Mutating a nanobody against a ribonucleotide reduction protein

The target is a Bacillaceae protein involved in ribonucleotide reduction.

Target sequence: MLLVYMTITGNVKDFIERVDMKSHEINPTNPFHEVSEDYIVVVPSYENMITEEVSDFIDYKGNREHLLGFASSGNLNFDDLYCVNAKELSAKYSKPLIFTFEYAGTDKDLENFKKEVNKIAVSPINV

Starting nanobody, numbered sequentially rather than by an antibody scheme: QVKLQESGGGLVQPGESLTLSCAVSVRDLSKYFLGWYRQAPGKQREMVASIAPGGGTEYLDSVKGRFTVSRDNTKNTVKLQMNSLKPEDTAIYYCNAFTLENNRVYDYWGQGTQVTVSS

All structures and binding outcomes here come from computation, not from experiment.

1. The mutant with phenylalanine 98 to serine and leucine 100 to arginine, both in CDR3, is predicted to bind far less tightly than the parent (the best design so far, here the starting nanobody). In the parent, Phe98 lies against target Lys87, and Leu100 against target Tyr82 and Thr100. The mutant cannot be placed reliably on the target. Trading hydrophobic side chains for polar ones probably costs packing, but either mutation could be responsible.

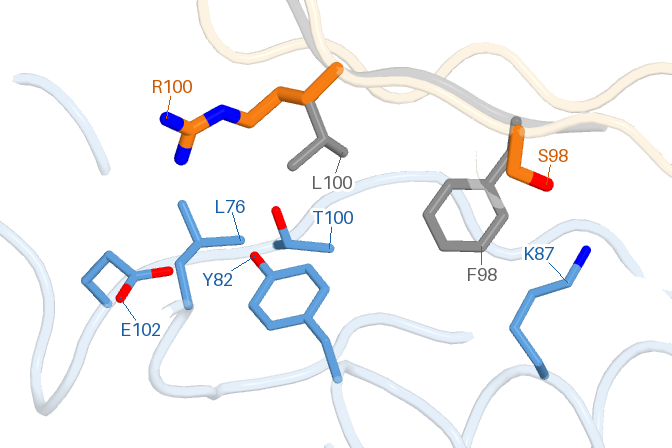
Phenylalanine 98 to serine and leucine 100 to arginine on the parent's pose, with old side chains gray, new ones orange, and target residues, including Tyr82, Lys87 and Thr100, blue. In every panel, a dashed line is a polar contact in that particular model; the discussion ignores those that don't recur across predictions.

2. The binder bearing proline 53 to glycine underperforms the parent in the prediction. Pro53, in CDR2, only grazes target Asp79, and glycine makes no lasting contact. Binder Leu100 also loses its packing against target Thr100. Proline restricts a backbone while glycine frees it, so Pro53 may serve mainly to hold the loop's shape.

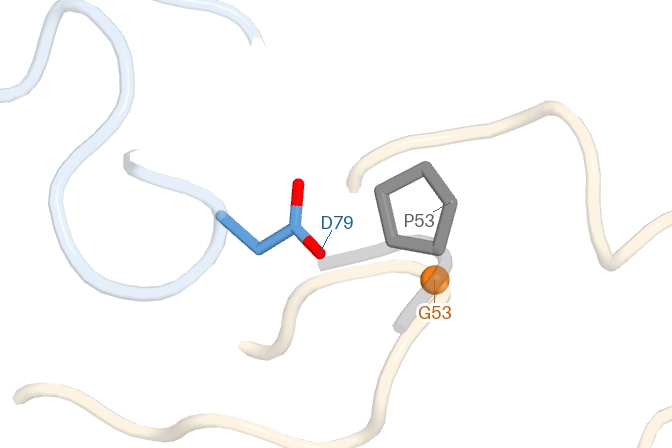
Proline 53 to glycine, beside target Asp79.

3. By the calculation, threonine 57 to tyrosine appears to compromise binding severely. Either side chain at this CDR2 position merely brushes target Asp80, although binder Met47, in the framework, comes away from target Glu88. These contacts do not explain so large a loss.

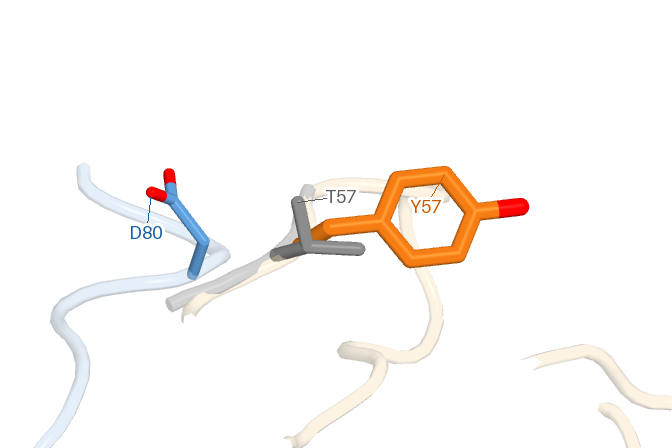
Threonine 57 to tyrosine, beside target Asp80.

4. Introducing asparagine 102 to threonine and valine 105 to lysine in CDR3 is expected to lower binding sharply. The parent's Asn102 hardly meets target Phe99 and Asn112, whereas its Val105 nestles against target Leu97, Ile98 and Phe99 and pairs backbones with Ile98. No dependable complex emerges for the mutant. A charge on that hydrophobic patch is the likelier cause, though neither mutation is tested alone.

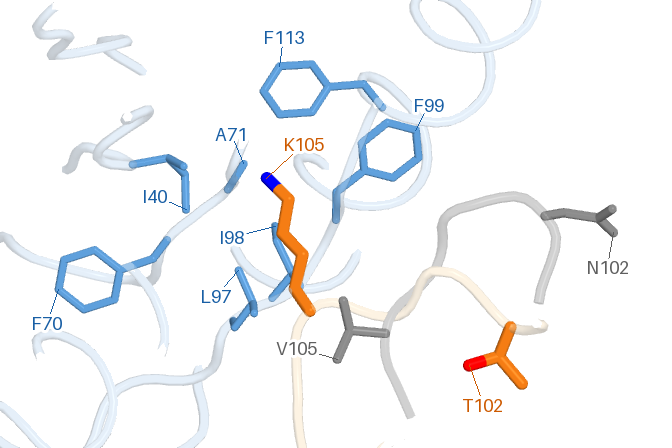
Asparagine 102 to threonine and valine 105 to lysine on the parent's pose, with target residues including Leu97, Ile98 and Phe99.

5. The arginine 104 to histidine mutant is predicted to bind about as tightly as the parent and is not kept. This CDR3 residue exchanges packing and a salt bridge with target Glu116 for a hydrogen bond, and its like-charge approach to target Lys119 disappears. Lost attraction and relieved repulsion may offset each other. Nearby, binder Asn103 gains a hydrogen bond to target Asn112 but loses packing on Thr100, and binder Val105 lets go of target Ile98.

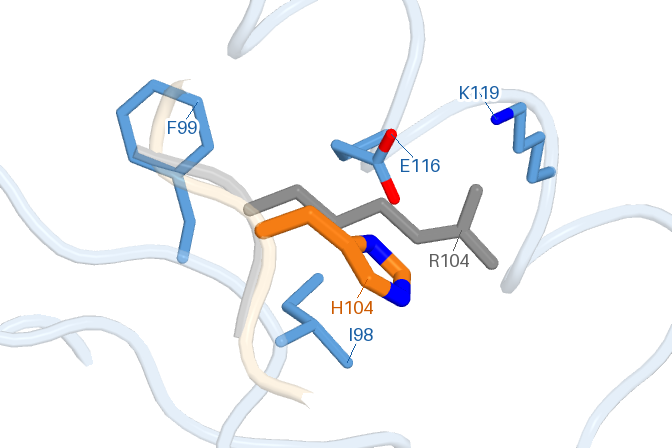
Arginine 104 to histidine, with target Ile98, Phe99, Glu116 and Lys119.

6. The binder bearing arginine 104 to aspartate and aspartate 107 to alanine falls far below the parent in predicted binding, and its placement is uncertain. In the parent, Arg104 forms a salt bridge with target Glu116, as Asp107 does with target Lys87. The mutant has the charge for neither pairing, and its Asp104 may repel target Glu116. The effects cannot be separated here.

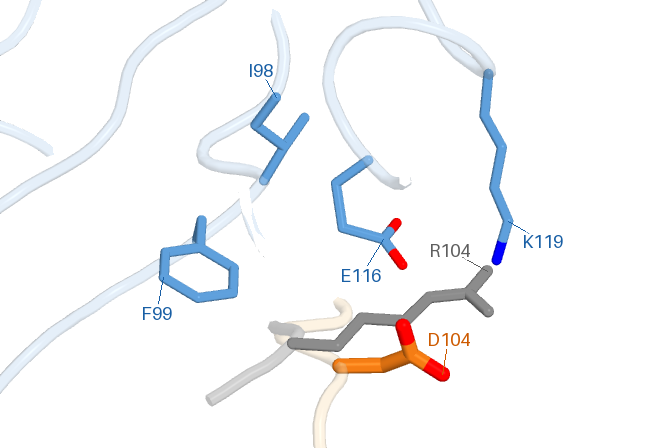
Arginine 104 to aspartate on the parent's pose, with target Ile98, Phe99, Glu116 and Lys119.

7. In the model, aspartate 107 to isoleucine appears to weaken binding greatly. A hydrocarbon side chain at this CDR3 position cannot replace the salt bridge to target Lys87, and the mutant finds no convincing fit. Because the mutation comes alone, it points more directly to a need for negative charge here.

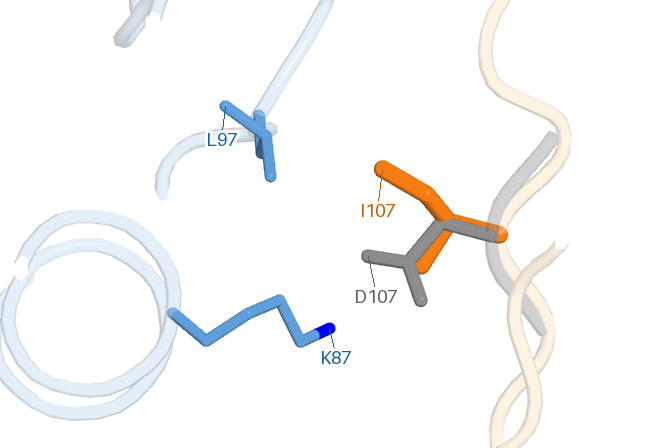
Aspartate 107 to isoleucine on the parent's pose, with target Lys87 and Leu97.

8. Introducing leucine 100 to phenylalanine is expected to raise binding, and this mutant becomes the parent. The ring keeps leucine's contacts with target Tyr82 and Thr100 and also reaches Leu76, so it probably covers this largely hydrophobic surface more fully. Meanwhile, binder Asn103 trades packing against target Thr100 for a hydrogen bond to target Asn112.

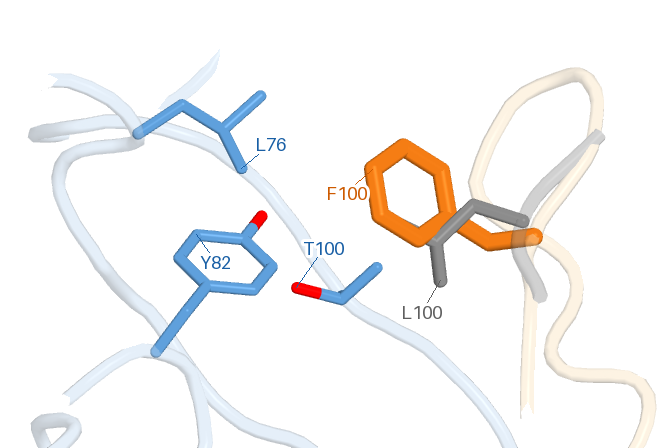
Leucine 100 to phenylalanine, with target Leu76, Tyr82 and Thr100.

9. The phenylalanine 98 to valine mutant is predicted to bind much less tightly than the new parent. The ring rests on target Lys87, which valine scarcely reaches, and binder Asn96 loses its hydrogen bond to the same lysine. Binder Arg45 and Glu58 lose packing against target Ala91 and Leu81, respectively, while binder Ala52 picks up target Asp80. Hydrophobicity alone seems insufficient: lysine has a long hydrocarbon stem, which a broad ring can cover.

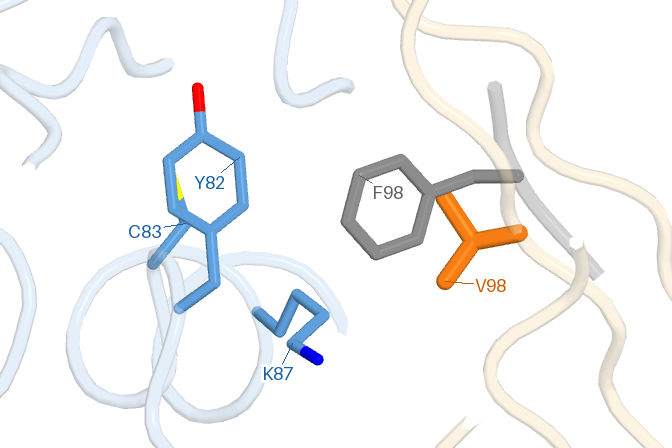
Phenylalanine 98 to valine, with target Tyr82, Cys83 and Lys87.

10. The binder bearing phenylalanine 98 to tyrosine and aspartate 107 to phenylalanine underperforms the parent by a wide computed margin. Both parent residues engage target Lys87, one by packing and one by charge, and the mutant has no well-defined bound position. Losing the salt bridge could suffice, as mutant 7 suggests, so whether tyrosine is tolerated at position 98 remains open.

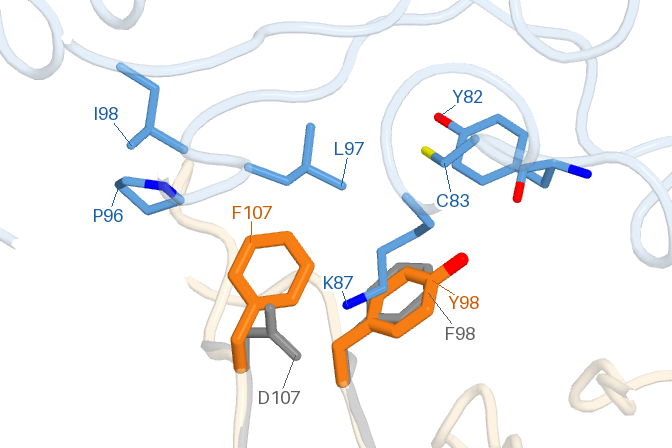
Phenylalanine 98 to tyrosine and aspartate 107 to phenylalanine on the parent's pose, with target residues including Tyr82, Lys87 and Leu97.

11. By the calculation, valine 105 to leucine appears to compromise binding badly. Valine packs along target Leu97 through Thr100, with a backbone hydrogen bond to Ile98. Leucine loses that bond and rests on target Lys87 and Leu97. The nanobody also shifts: its Phe33 moves from target Tyr82 to Asp80 and Val84, its Ala52 moves from target Asp79 to Asp80, and its Gly54 loses a hydrogen bond to target Asp79. The longer side chain probably keeps the backbones from pairing.

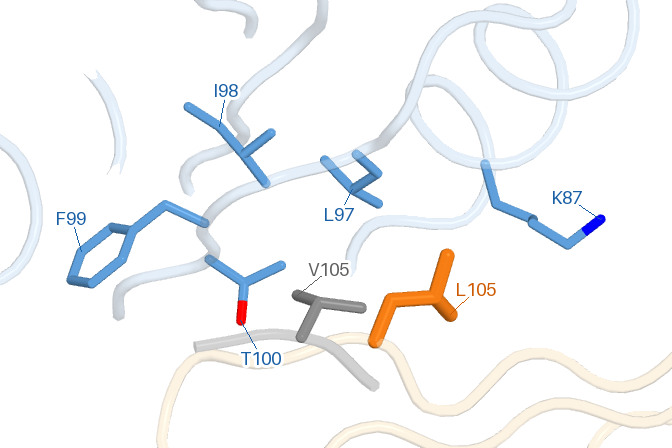
Valine 105 to leucine, with target Lys87 and Leu97 through Thr100.

12. Introducing valine 105 to alanine is expected to lower binding greatly. Alanine preserves the backbone bond and the packing against target Leu97 and Ile98, but falls short of Phe99 and Thr100. Binder Asn103 loses its hydrogen bond to target Asn112, while binder Trp109 gains contact with target Ala91. Taken with leucine, this suggests a site closely matched to valine's size and shape.

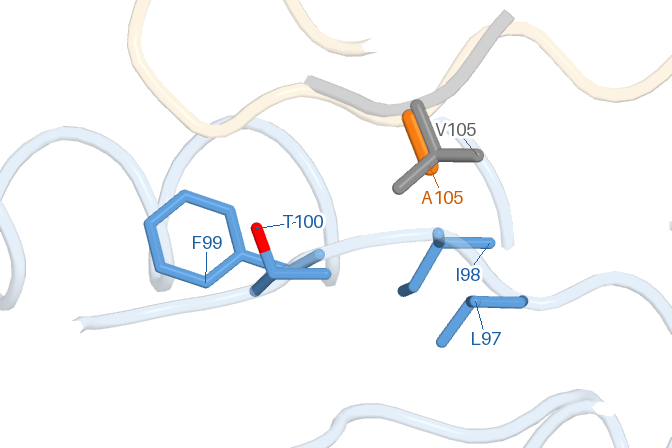
Valine 105 to alanine, with target Leu97 through Thr100.

13. The aspartate 107 to glutamate mutant is predicted to bind more tightly than the parent and replaces it, carrying Phe100 along. The salt bridge to target Lys87 persists, and binder Met47 now lies against that lysine too. Glutamate offers the same charge on a chain one methylene longer, which may allow a more comfortable geometry.

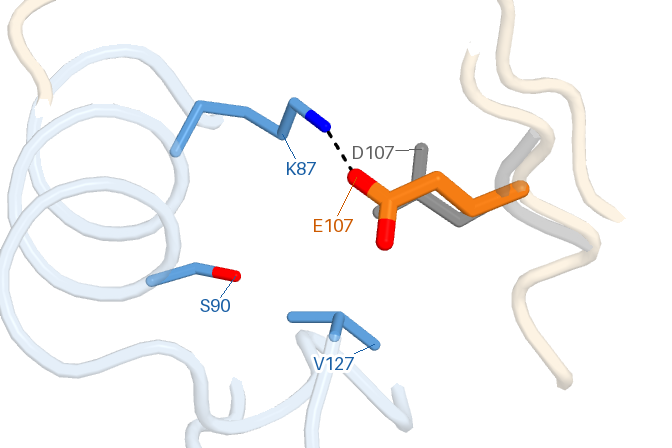
Aspartate 107 to glutamate, with target Lys87, Ser90 and Val127.

14. The binder bearing threonine 57 to glutamine performs like the parent in the prediction, so threonine stays. Both residues only skim target Asp80. This peripheral position may accommodate a flexible polar chain more easily than the bulky ring of mutant 3, although the two are tested in different parents.

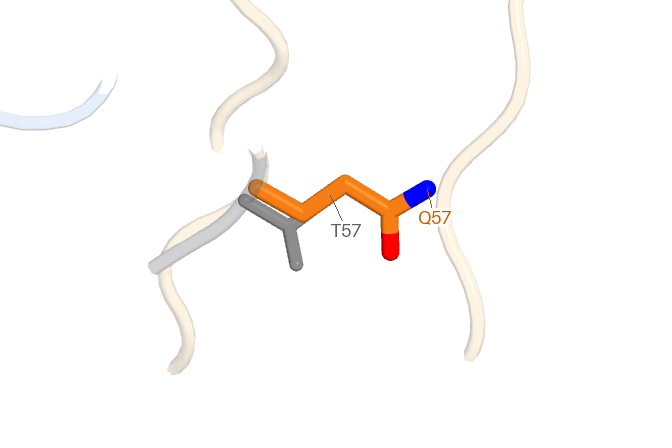
Threonine 57 to glutamine, with no target residue close enough to draw.

15. In the model, glutamate 58 to phenylalanine together with asparagine 103 to glycine appears to boost binding, and both are kept. In CDR2, Glu58 touches target Leu81 but sits near the like charge of target Asp80. Phenylalanine removes that charge and spreads over target Tyr46, Leu81 and Val84. In CDR3, glycine gives up asparagine's contacts with target Phe99, Asp109 and Asn112, retaining only the backbone-to-backbone hydrogen bond with Thr100. Better packing and less repulsion are plausible reasons for the gain, but neither mutation can be credited separately.

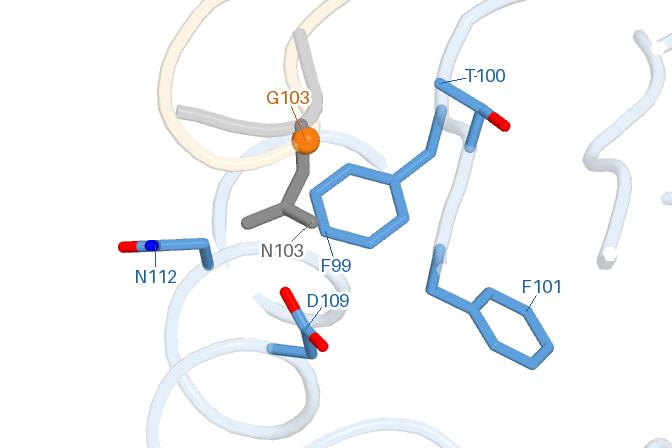
Asparagine 103 to glycine, with target residues including Phe99, Thr100, Asp109 and Asn112.

The best design overall is mutant 15, which is predicted to bind far better than the starting nanobody and has a confidently modelled interface. It carries glutamate 58 to phenylalanine, leucine 100 to phenylalanine, asparagine 103 to glycine and aspartate 107 to glutamate.

Final sequence: QVKLQESGGGLVQPGESLTLSCAVSVRDLSKYFLGWYRQAPGKQREMVASIAPGGGTFYLDSVKGRFTVSRDNTKNTVKLQMNSLKPEDTAIYYCNAFTFENGRVYEYWGQGTQVTVSS

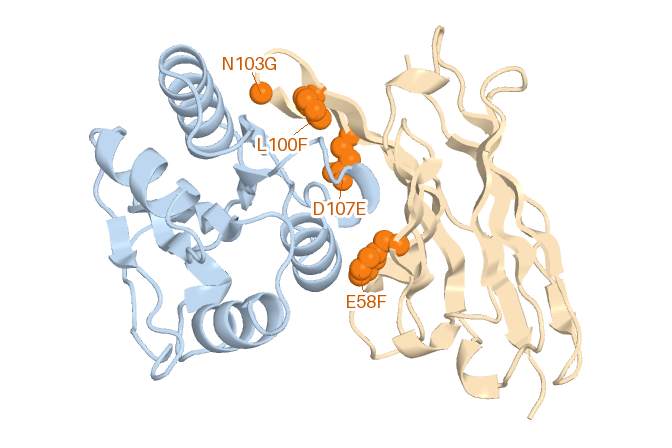
The whole final complex, with the target pale blue, the binder pale orange and side chains that differ from the start as orange spheres.

Against this target, the predictions favor a CDR3 that meets target Lys87 with both packing and charge. That means phenylalanine at binder position 98 and an acid at 107, preferably glutamate, accompanied by a hydrogen bond from binder Asn96. Along target Leu97 through Thr100, they favor valine at binder position 105, with backbone hydrogen bonds from positions 103 and 105. At binder position 100, they prefer phenylalanine, which reaches target Leu76 as well as Tyr82 and Thr100.

In CDR2, the predictions favor keeping Pro53 and, as a pair with Gly103 in CDR3, placing phenylalanine at 58 instead of an acid near target Asp80. There is some latitude for glutamine at binder position 57 and histidine at 104. The changes they disfavor are shrinking Phe98 to valine, making Val105 larger or smaller, replacing the acid at 107 with a hydrophobic residue, and putting glycine at 53 or tyrosine at 57.